The target is a rhodanese domain-containing protein with this sequence: MKKSKFLLLIGLGVSMSLSTSLAYAEEAEAYRETKLGLYLSAEEAYELIQEDDSAVLIDVRDPIEIKFTGFAEPTDIHVPWVLADREQFDDKSETWPSKKNTGFESQVKAEIEALDVDQNDPIIVMCRSGATRSAPAVDVITDMGYSEVYSVTDGFEGSKLEDGDSGGVRAKDGWRNSGLPWSYKINPDVVWKPEN

The starting binder is an antibody Fv with these variable domains: VH: QVQLVQSGAEVKKPGASVKVSCKAFGYTFTDRLMHWVRQAPGQGLEWVGWIFPAVGKTRYAQKFQGRVTMTRDTSISTAYMELSRLRSDDTAVYYCARRTDDSRDLYLGYWGQGTMVTVSS VL: DIQMTQSPSSVSASVGDRVTIACQASQSIKDDLNWYQQRPGKAPQLLIYKASTLHSGVPSRFSGSGSGTDFTLTINSLQPEDFATYYCQQYKGYPRTFGGGTKLEIK

Modelled complex:
């Protein structure tokens, strides 16, 4: 896991204990942390999915993201963490705000149980970029009693390239940009169906 | 170019332990599972298990549960397989192996040269 | 565990012969089957994956067929360099399991 490097390279060359953290970098890091501390890049997630047939991939993006940006082919479950609230406008971001899917916990539990997932089976949770949605979704699933729940740190679309130590270390850039199997076709048996 | 380089041959007494290493070259070590397969002299191939270096997750064949421990050191791109309470029927060549780069095919395309472990009184 | 039964355990054949090696799985593995060639003192090398797809650089005299539980490796027009032991291996489930091997002896 390369997570600690995000915080250690701003300006000083001092001990890399995160004590030099900038408020901006610490806030991003804190949003990505999970109770189990289990993380995979998209490429690492796909390796596990290929080698362990008990692994389950959960997409927690808004359905509209899937429609226009694509769908990872081995996705087993789709339950959105948040949805665009098209009836509101956020003056700060100049777009629709997100609203919580209040049914997330019950919906994802039902999907996991429908696939007969064992409490020790790998569960892999992916959002757009790994920044804000997959980590809290992982913790909800962990609290249900699942012991091996991963957050995908670079998501489906990836995050902005950061300047790395050693002059621009290239991180793996999400499911789609890593050339993993995806398409604009959806699987109607997998995609979320809003019942309410 | 992908290459797997293993530690040298070992001779052990029954009841001892052995730790075989496998150093990976030519790819990002944490991106792929490392499998271990053994072959007793004149016998067929037997899958021992795998380790996922990214997170240290392991999976062992049931017959080795409780005697095998697979570990890795990501700083030197090296996987390890330790087998304890050795018996004479553990005498074998031990291979590390990695699947091919094609993400849809799960064949072991890259093999180490093998490490002979001899267990004798 | 998915058991792989391979037959024959050995075969003697002449250069130019057609040789057929069988592999049977204890339950359906669809087409999740590999064939490996192992020369003495060497690590196994892939010949065929997905039951019937030739690996890059493998001569066309090798072919694989079958699905479900019954699989066959065929070598047409046997050559001297084909002296080796051949293994099937399933990757449908864990543990990954191999057939017992077929030693091909030329002559």
């Amino acid at each position: 896991m390369k997570k600690s490097k995000f915080l250690l390279l701003i300006g000083l060359g001092v001990s890399m204990s995160l004590s030099t953290s900038l408020a901006y970098a610490e806030e991003a890091e804190a949003y990505r942390e999970t109770k189990l501390g289990l993380y995979l890049s998209a490429e690492e997630a796909y390796e596990l999915i290929q080698e362990d047939d008990s692994a389950v991939l959960i997409d927690v993006r808004d359905p509209i993201e899937i429609k226009f940006t694509g769908f990872a082919e081995p996705t087993d479950i789709h339950v959105p963490w948040v949805l665009a609230d098209r009836e509101q406008f956020d003056d700060k971001s100049e777009t629709w705000p997100s609203k919580k899917n209040t049914g997330f916990e019950s919906q994802v539990k039902a999907e996991i149980e429908a696939l007969d997932v064992d409490q020790n089976d790998p569960i892999i949770v992916m959002c757009r970029s790994g920044a804000t949605r997959s980590a809290p979704a992982v913790d909800v699933i962990t609290d249900m009693g699942y012991s091996e729940v991963y957050s995908v740190t670079d998501g489906f679309e990836g995050s902005k390239l950061e300047d790395g130590d050693s002059g621009g270390v290239r991180a793996k850039d999400g499911w789609r940009n890593s050339g993993l199997p995806w398409s604009y076709k959806i699987n109607p048996d997998v995609v979320w169906k809003p019942e309410n | 170019q992908v290459q797997l380089v293993q530690s040298g041959a070992e001779v052990k007494k029954p009841g001892a332990s052995v730790k075989v290493s496998c150093k990976a070259f030519g790819y990002t070590f944490t991106d792929r599972l490392m499998h271990w397969v053994r072959q007793a002299p004149g016998q067929g191939l037997e899958w021992v298990g795998w380790i996922f270096p990214a997170v240290g997750k392991t999976r062992y064949a049931q017959k080795f549960q409780g005697r095998v421990t697979m570990t890795r050191d990501t700083s030197i791109s090296t996987a390890y397989m330790e087998l304890s309470r050795l018996r004479s029927d553990d005498t074998a060549v031990y291979y590390c192996a990695r699947r091919t780069d094609d993400s849809r095919d799960l064949y072991l395309g890259y093999w180490g040269q093998g490490t002979m472990v001899t267990v004798s009184s | 565990d998915i058991q792989m039964t391979q037959s024959p355990s050995s075969v003697s054949a002449s250069v130019g012969d057609r040789v057929t090696i069988a592999c049977q799985a204890s339950q359906s593995i669809k087409d999740d089957l590999n064939w490996y060639q192992q020369r003495p003192g060497k690590a196994p090398q892939l010949l065929i994956y997905k039951a019937s797809t030739l690996h890059s650089g493998v001569p066309s005299r090798f072919s694989g067929s079958g699905s479900g539980t019954d699989f066959t490796l065929t070598i047409n027009s046997l050559q001297p360099e084909d002296f080796a032991t051949y293994y099937c291996q399933q990757y449908k489930g864990y543990p990954r399991t191999f057939g017992g091997g077929t030693k091909l002896e030329i002559k």

The site is strongly acidic. A target helix presents E43, E44, E47, Q50 and E51, with D52, D53 and E148 in nearby loops, while L40, L48 and Y150 offer hydrophobic surface. In the starting design, heavy-chain R99 forms salt bridges with target E47 and E51, and heavy-chain H35 and light-chain Y94 and R96 also converge on E51.

All structures and outcomes here are computed rather than measured, and each change in binding reflects how a structure prediction model scores the interface. Numbering is sequential along each chain. Each variant is built on, and compared with, the best design so far, called the template.

## Heavy-chain F52->W

The mutation F52->W in CDR-H2 is predicted to diminish binding sharply. The phenylalanine lies against target L40, L48, E44 and E47, whereas the tryptophan variant cannot be placed reliably on the target. A likely reading is that the larger indole ring overfills a space suited to a phenyl ring. The template keeps F52.

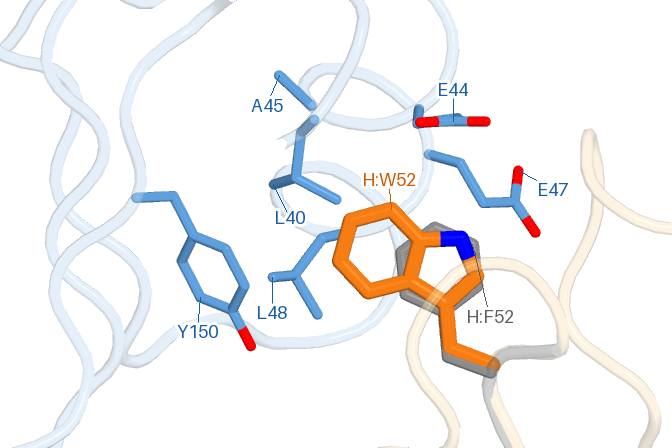
Heavy-chain F52->W is overlaid on the template's pose, with the old side chain gray, the new one orange, and target residues including L40, E44, E47 and L48 blue. Here and below, any dashes link polar atoms that lie close in one sampled model; only those that persist from model to model count as bonds in the text.

## Heavy-chain V55->Y

In the same loop, V55->Y scores far below the template. Valine makes a compact hydrophobic contact with target Y150, on a strand. With tyrosine, the model finds no dependable arrangement of the complex, so crowding by the big ring is plausible but remains an inference.

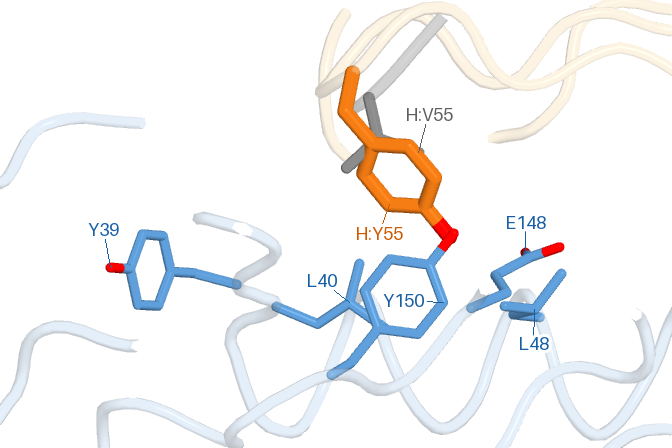
Heavy-chain V55->Y is overlaid on the template's pose near target Y39, L40, L48, E148 and Y150.

## Heavy-chain V55->M

V55->M brings a large predicted loss. The valine contact with target Y150 again gives way to an uncertain pose. Methionine is hydrophobic and flexible, so hydrophobicity alone seems insufficient. Taken with tyrosine, it suggests that this position needs a short side chain, and valine stays.

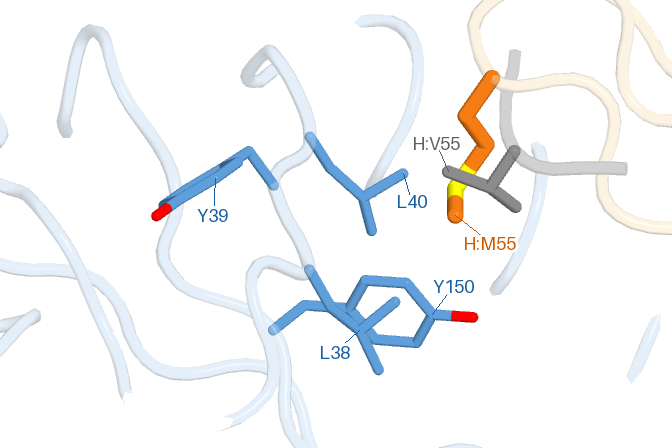
Heavy-chain V55->M is shown with target L38, Y39, L40 and Y150.

## Heavy-chain L33->I and S103->L

Together, L33->I in CDR-H1 and S103->L in CDR-H3 are predicted to boost binding greatly. Isoleucine does what leucine does at position 33, resting against target E47 and E51 and keeping a backbone hydrogen bond to E47. At position 103, a serine that only grazes target Q50 becomes a leucine lying against target Y46 and L180. Heavy-chain R59 also gains a salt bridge with target D53.

Covering the hydrophobic Y46 and L180 patch is an attractive explanation, but this variant cannot divide the credit between its mutations. Both enter the template.

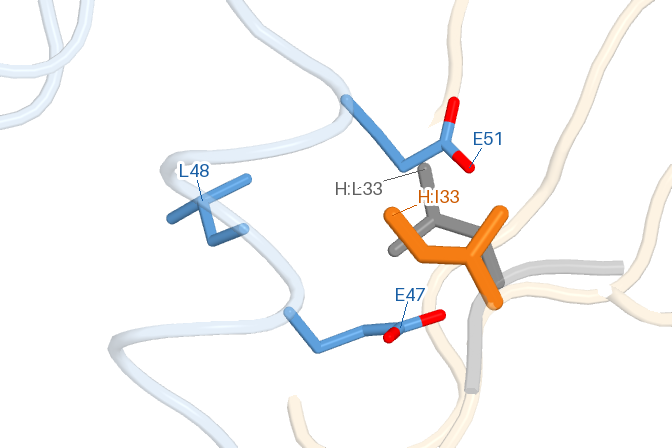
Heavy-chain L33->I is shown with target E47, L48 and E51.

## Heavy-chain T30->I and R99->N

The variant combining T30->I in CDR-H1 with R99->N in CDR-H3 scores far below the new template. T30 has only a glancing contact with target E44, while R99 pairs with target E47 and E51. The variant yields no trustworthy pose. Asparagine lacks both the charge and the reach of arginine, which makes the missing salt bridges the likelier cause, although T30->I may contribute. Neither mutation is kept.

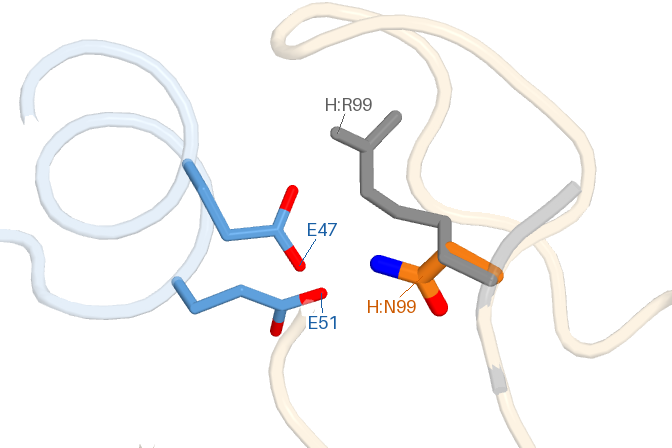
Heavy-chain R99->N is overlaid on the template's pose beside target E47 and E51.

## Heavy-chain D31->S

D31->S in CDR-H1 gives a predicted gain. Aspartate holds a negative charge close to target E43 and E44, whereas the neutral serine just brushes target E44 and E47. Since serine adds so little contact, the benefit probably comes from relieving repulsion. Removing an unfavorable interaction can be as useful as adding a favorable one, and S31 is carried forward.

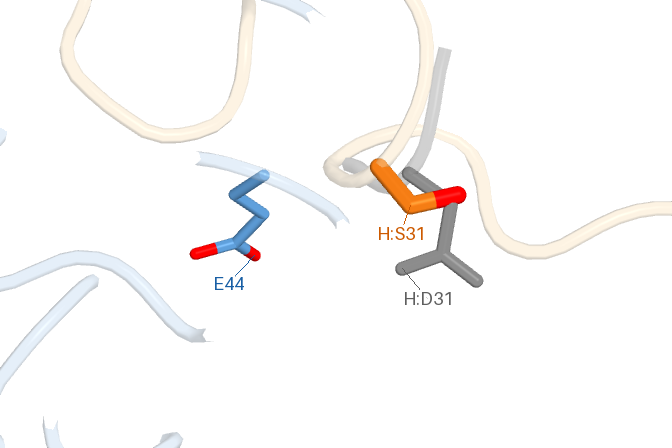
Heavy-chain D31->S is shown near target E44, with the previous binder overlaid on the new pose.

## Light-chain Y94->N

Y94->N in CDR-L3 scores about level with the template. Tyrosine leans on target E51 and hydrogen bonds to its side chain and to the backbone of Q50 and E51. Asparagine keeps the bond to the E51 backbone and otherwise turns to target D53, touching it and hydrogen bonding with it. One set of polar contacts appears to compensate for the other, and the template retains Y94.

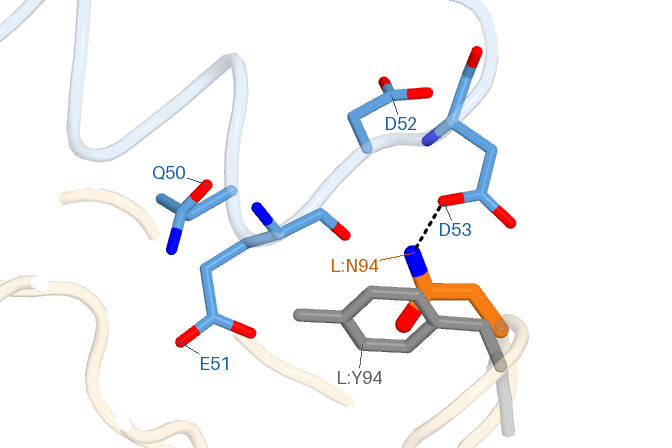
Light-chain Y94->N is shown with target Q50, E51, D52 and D53.

## Heavy-chain K57->N and R59->K

Pairing K57->N with R59->K in CDR-H2 produces a large predicted loss. K57 lies along target L48 and E148 and forms salt bridges with D52 and E148, while asparagine offers only a hydrogen bond to E148. At position 59, lysine gains a salt bridge with target D52, where this template's arginine makes only marginal contact. Elsewhere, light-chain R96 gains a hydrogen bond with target Q50 and heavy-chain L103 loses one.

The contacts point to the loss of K57, whose long hydrocarbon stem and charged tip suit this mixed surface, but neither mutation is tested alone. Both are dropped.

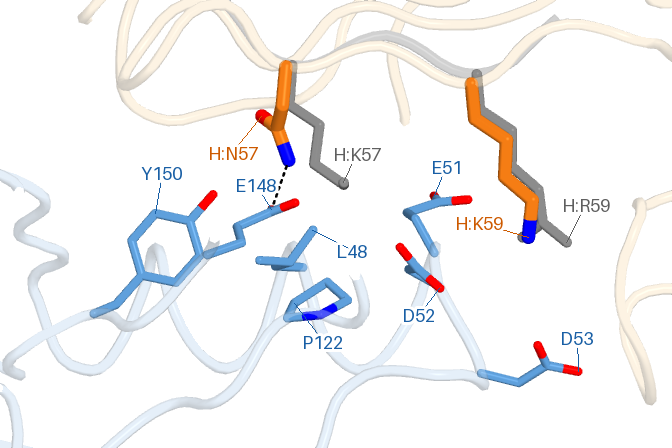
Heavy-chain K57->N and R59->K are shown with target residues including L48, D52, D53 and E148.

## Heavy-chain L106->T

L106->T in CDR-H3 leaves predicted binding essentially unchanged. Leucine rests on target Q50, which the shorter threonine scarcely reaches. Meanwhile, heavy-chain R99 settles against target E51, and light-chain R96 gains a hydrogen bond to the Q50 backbone. Either these adjustments compensate or the leucine contact is worth little. L106 stays.

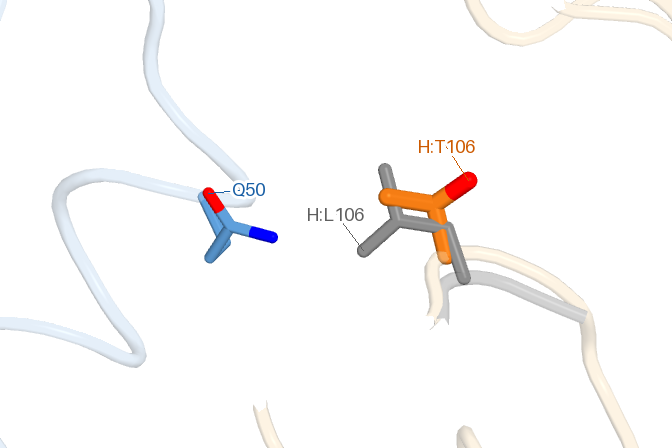
Heavy-chain L106->T is shown beside target Q50.

## Heavy-chain A54->V

With A54->V in CDR-H2, the variant scores above the template. Both side chains sit against target E44, so the new contacts appear elsewhere: heavy-chain S31 now presses on E44 and hydrogen bonds to it, and heavy-chain R99 fits more closely against target E51. Valine's extra methyl groups may fill spare room and help seat the neighboring loops. V54 joins the template.

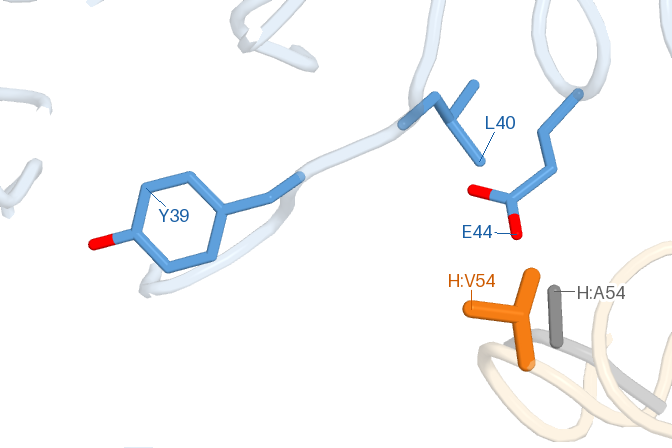
Heavy-chain A54->V is shown with target Y39, L40 and E44.

## Heavy-chain L106->F

L106->F brings neither a predicted gain nor a loss. Phenylalanine lies against target Q50 as leucine does, although heavy-chain R104 loses its backbone hydrogen bond to that residue. With both threonine and phenylalanine tolerated, size seems to matter little at position 106. The template is unchanged.

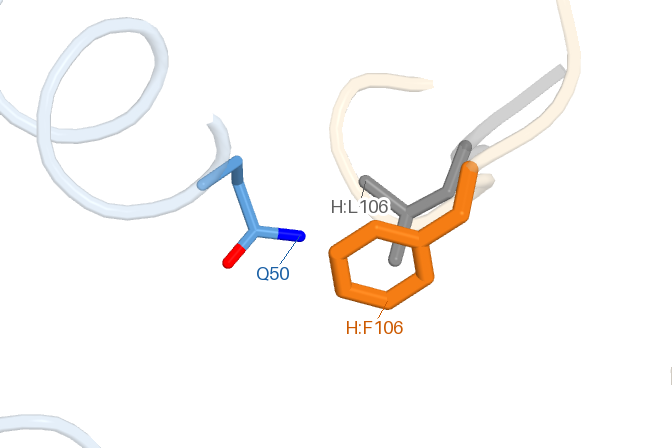
Heavy-chain L106->F is shown beside target Q50.

## Light-chain G93->S

The CDR-L3 mutation G93->S scores on a par with the template. Neither glycine nor serine makes a lasting contact with the target, and the loop apparently accommodates the small added side chain. G93 is retained.

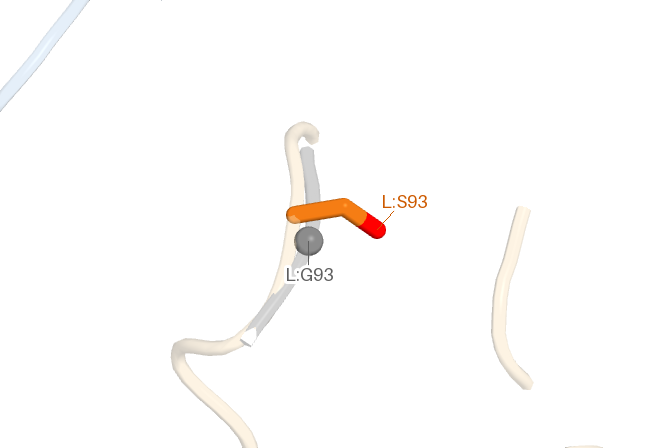
Light-chain G93->S is shown with no target residue near enough to draw.

## Heavy-chain L103->S

L103->S, which restores the starting residue, is predicted to diminish binding. Leucine spans target E43, Y46 and L180. Serine still touches Y46 and adds a hydrogen bond to the backbone of target G179, but gives up the rest. Heavy-chain R99 also loosens against target E51, while heavy-chain R104 and light-chain Y94 lose hydrogen bonds to target Q50 and E51, respectively.

This variant isolates position 103 and supports a role for leucine in the earlier paired gain, without settling what heavy-chain I33 adds. The new hydrogen bond seems a poor trade for hydrophobic coverage, and L103 stays.

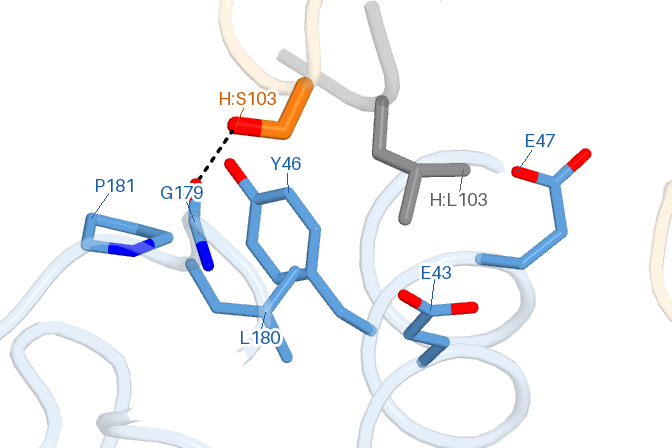
Heavy-chain L103->S is shown with target residues including E43, Y46, G179 and L180.

## Heavy-chain R104->W

R104->W in CDR-H3 scores below the template. The arginine hydrogen bonds through its own backbone to target Q50 and also bonds to the backbone of target G179. Tryptophan exchanges these for contact with target P181, and heavy-chain R99 loses its close fit against target E51. The rigid ring may disturb the loop, or the positive charge may be missed on so acidic a target. The mutation is not kept.

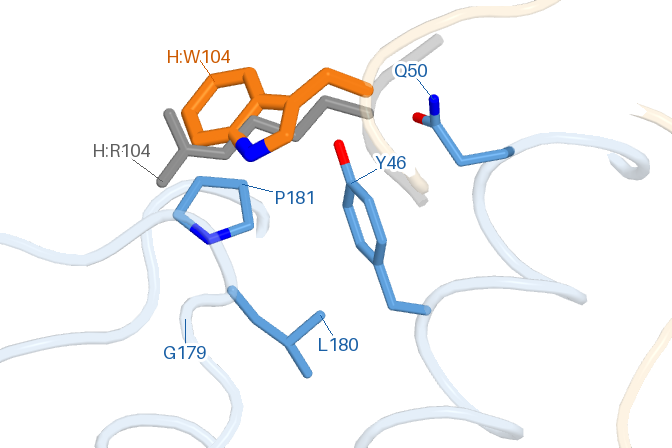
Heavy-chain R104->W is shown with target Y46, Q50, G179, L180 and P181.

## Light-chain Y94->R

Predicted binding holds steady with Y94->R. The tyrosine's contacts with target E51 are replaced by a hydrogen bond to the target Q50 backbone and contact with D53, while light-chain R96 loses its own bond to that backbone. The new arginine forms no salt bridge, which may be why the extra positive charge brings no advantage. Y94 remains.

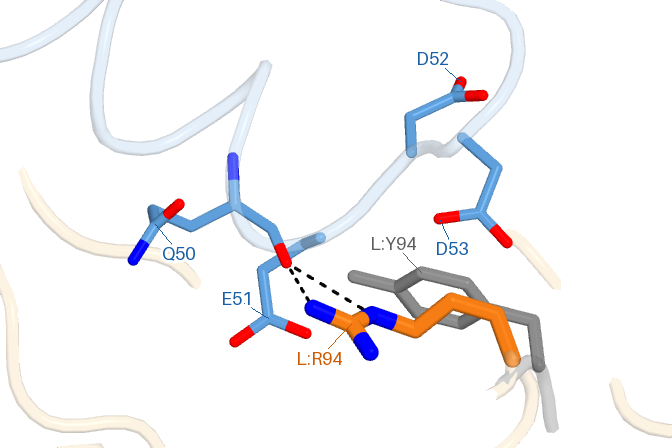
Light-chain Y94->R is shown with target Q50, E51, D52 and D53.

## Heavy-chain R104->K

R104->K scores about the same as the template. Lysine gives up the arginine's hydrogen bonds to target Q50 and G179 and lies against target Y46 and P181. Tryptophan loses those same bonds, so their absence alone does not explain its predicted loss. Positive charge or flexibility, both shared by lysine and arginine, is the likelier requirement. The template keeps R104.

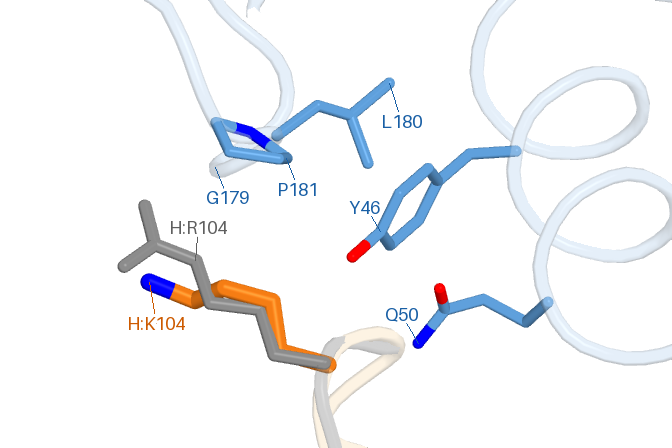
Heavy-chain R104->K is shown with target Y46, Q50, G179, L180 and P181.

## Heavy-chain L103->P

L103->P makes no appreciable difference to predicted binding. Proline loses leucine's contact with target E43 but still covers Y46 and L180. Set beside the serine result, this suggests that nonpolar contact across that patch matters more than the exact side chain. L103 is retained.

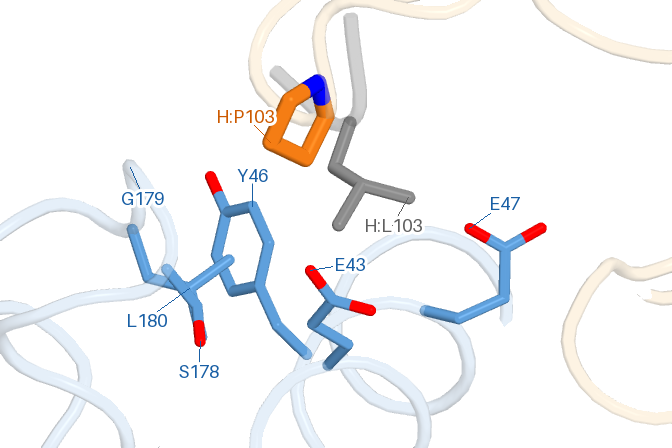
Heavy-chain L103->P is shown with target residues including E43, Y46 and L180.

## The resulting design

The best design overall carries heavy-chain D31->S, L33->I, A54->V and S103->L, with the light chain unchanged. It scores far above the start, and its interface is predicted with confidence.

Its sequences are: VH: QVQLVQSGAEVKKPGASVKVSCKAFGYTFTSRIMHWVRQAPGQGLEWVGWIFPVVGKTRYAQKFQGRVTMTRDTSISTAYMELSRLRSDDTAVYYCARRTDDLRDLYLGYWGQGTMVTVSS VL: DIQMTQSPSSVSASVGDRVTIACQASQSIKDDLNWYQQRPGKAPQLLIYKASTLHSGVPSRFSGSGSGTDFTLTINSLQPEDFATYYCQQYKGYPRTFGGGTKLEIK

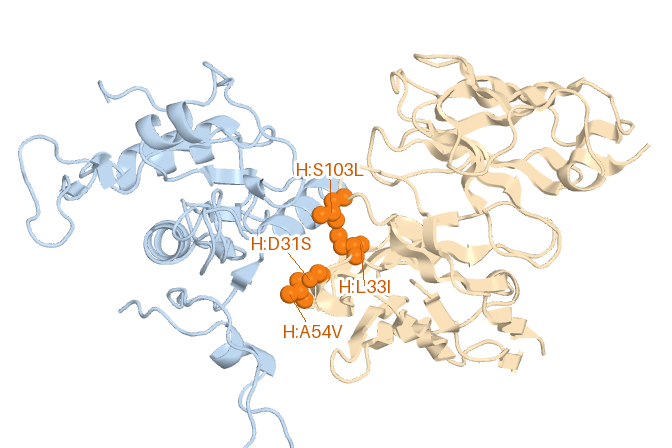
The whole final complex is shown with the target pale blue, the binder pale orange, and the side chains that differ from the start as orange spheres.

## What this target wants

The predictions favor long, positive side chains placed where they can pair with the target's acids: heavy-chain R99 at E47 and E51, and heavy-chain K57 at D52 and E148. The evidence for each comes from paired mutations. Heavy-chain position 104 does well with arginine or lysine, and position 31 does better with neutral serine than with aspartate.

They also favor hydrophobic residues of the right size. On the heavy chain, that means F52 against target L40 and L48, V54 against target E44, V55 against target Y150, and leucine or proline at 103 over target Y46 and L180. Heavy-chain I33 sits on target E47 and E51, though its advantage over leucine is untested alone. Heavy-chain 106 and light-chain 93 and 94 tolerate the substitutions tried without a predicted gain.

The changes to avoid, according to the predictions, all lie on the heavy chain: larger side chains at 52 and 55, a negative charge at 31, serine at 103, tryptophan at 104 and, probably, short neutral replacements at 57 and 99.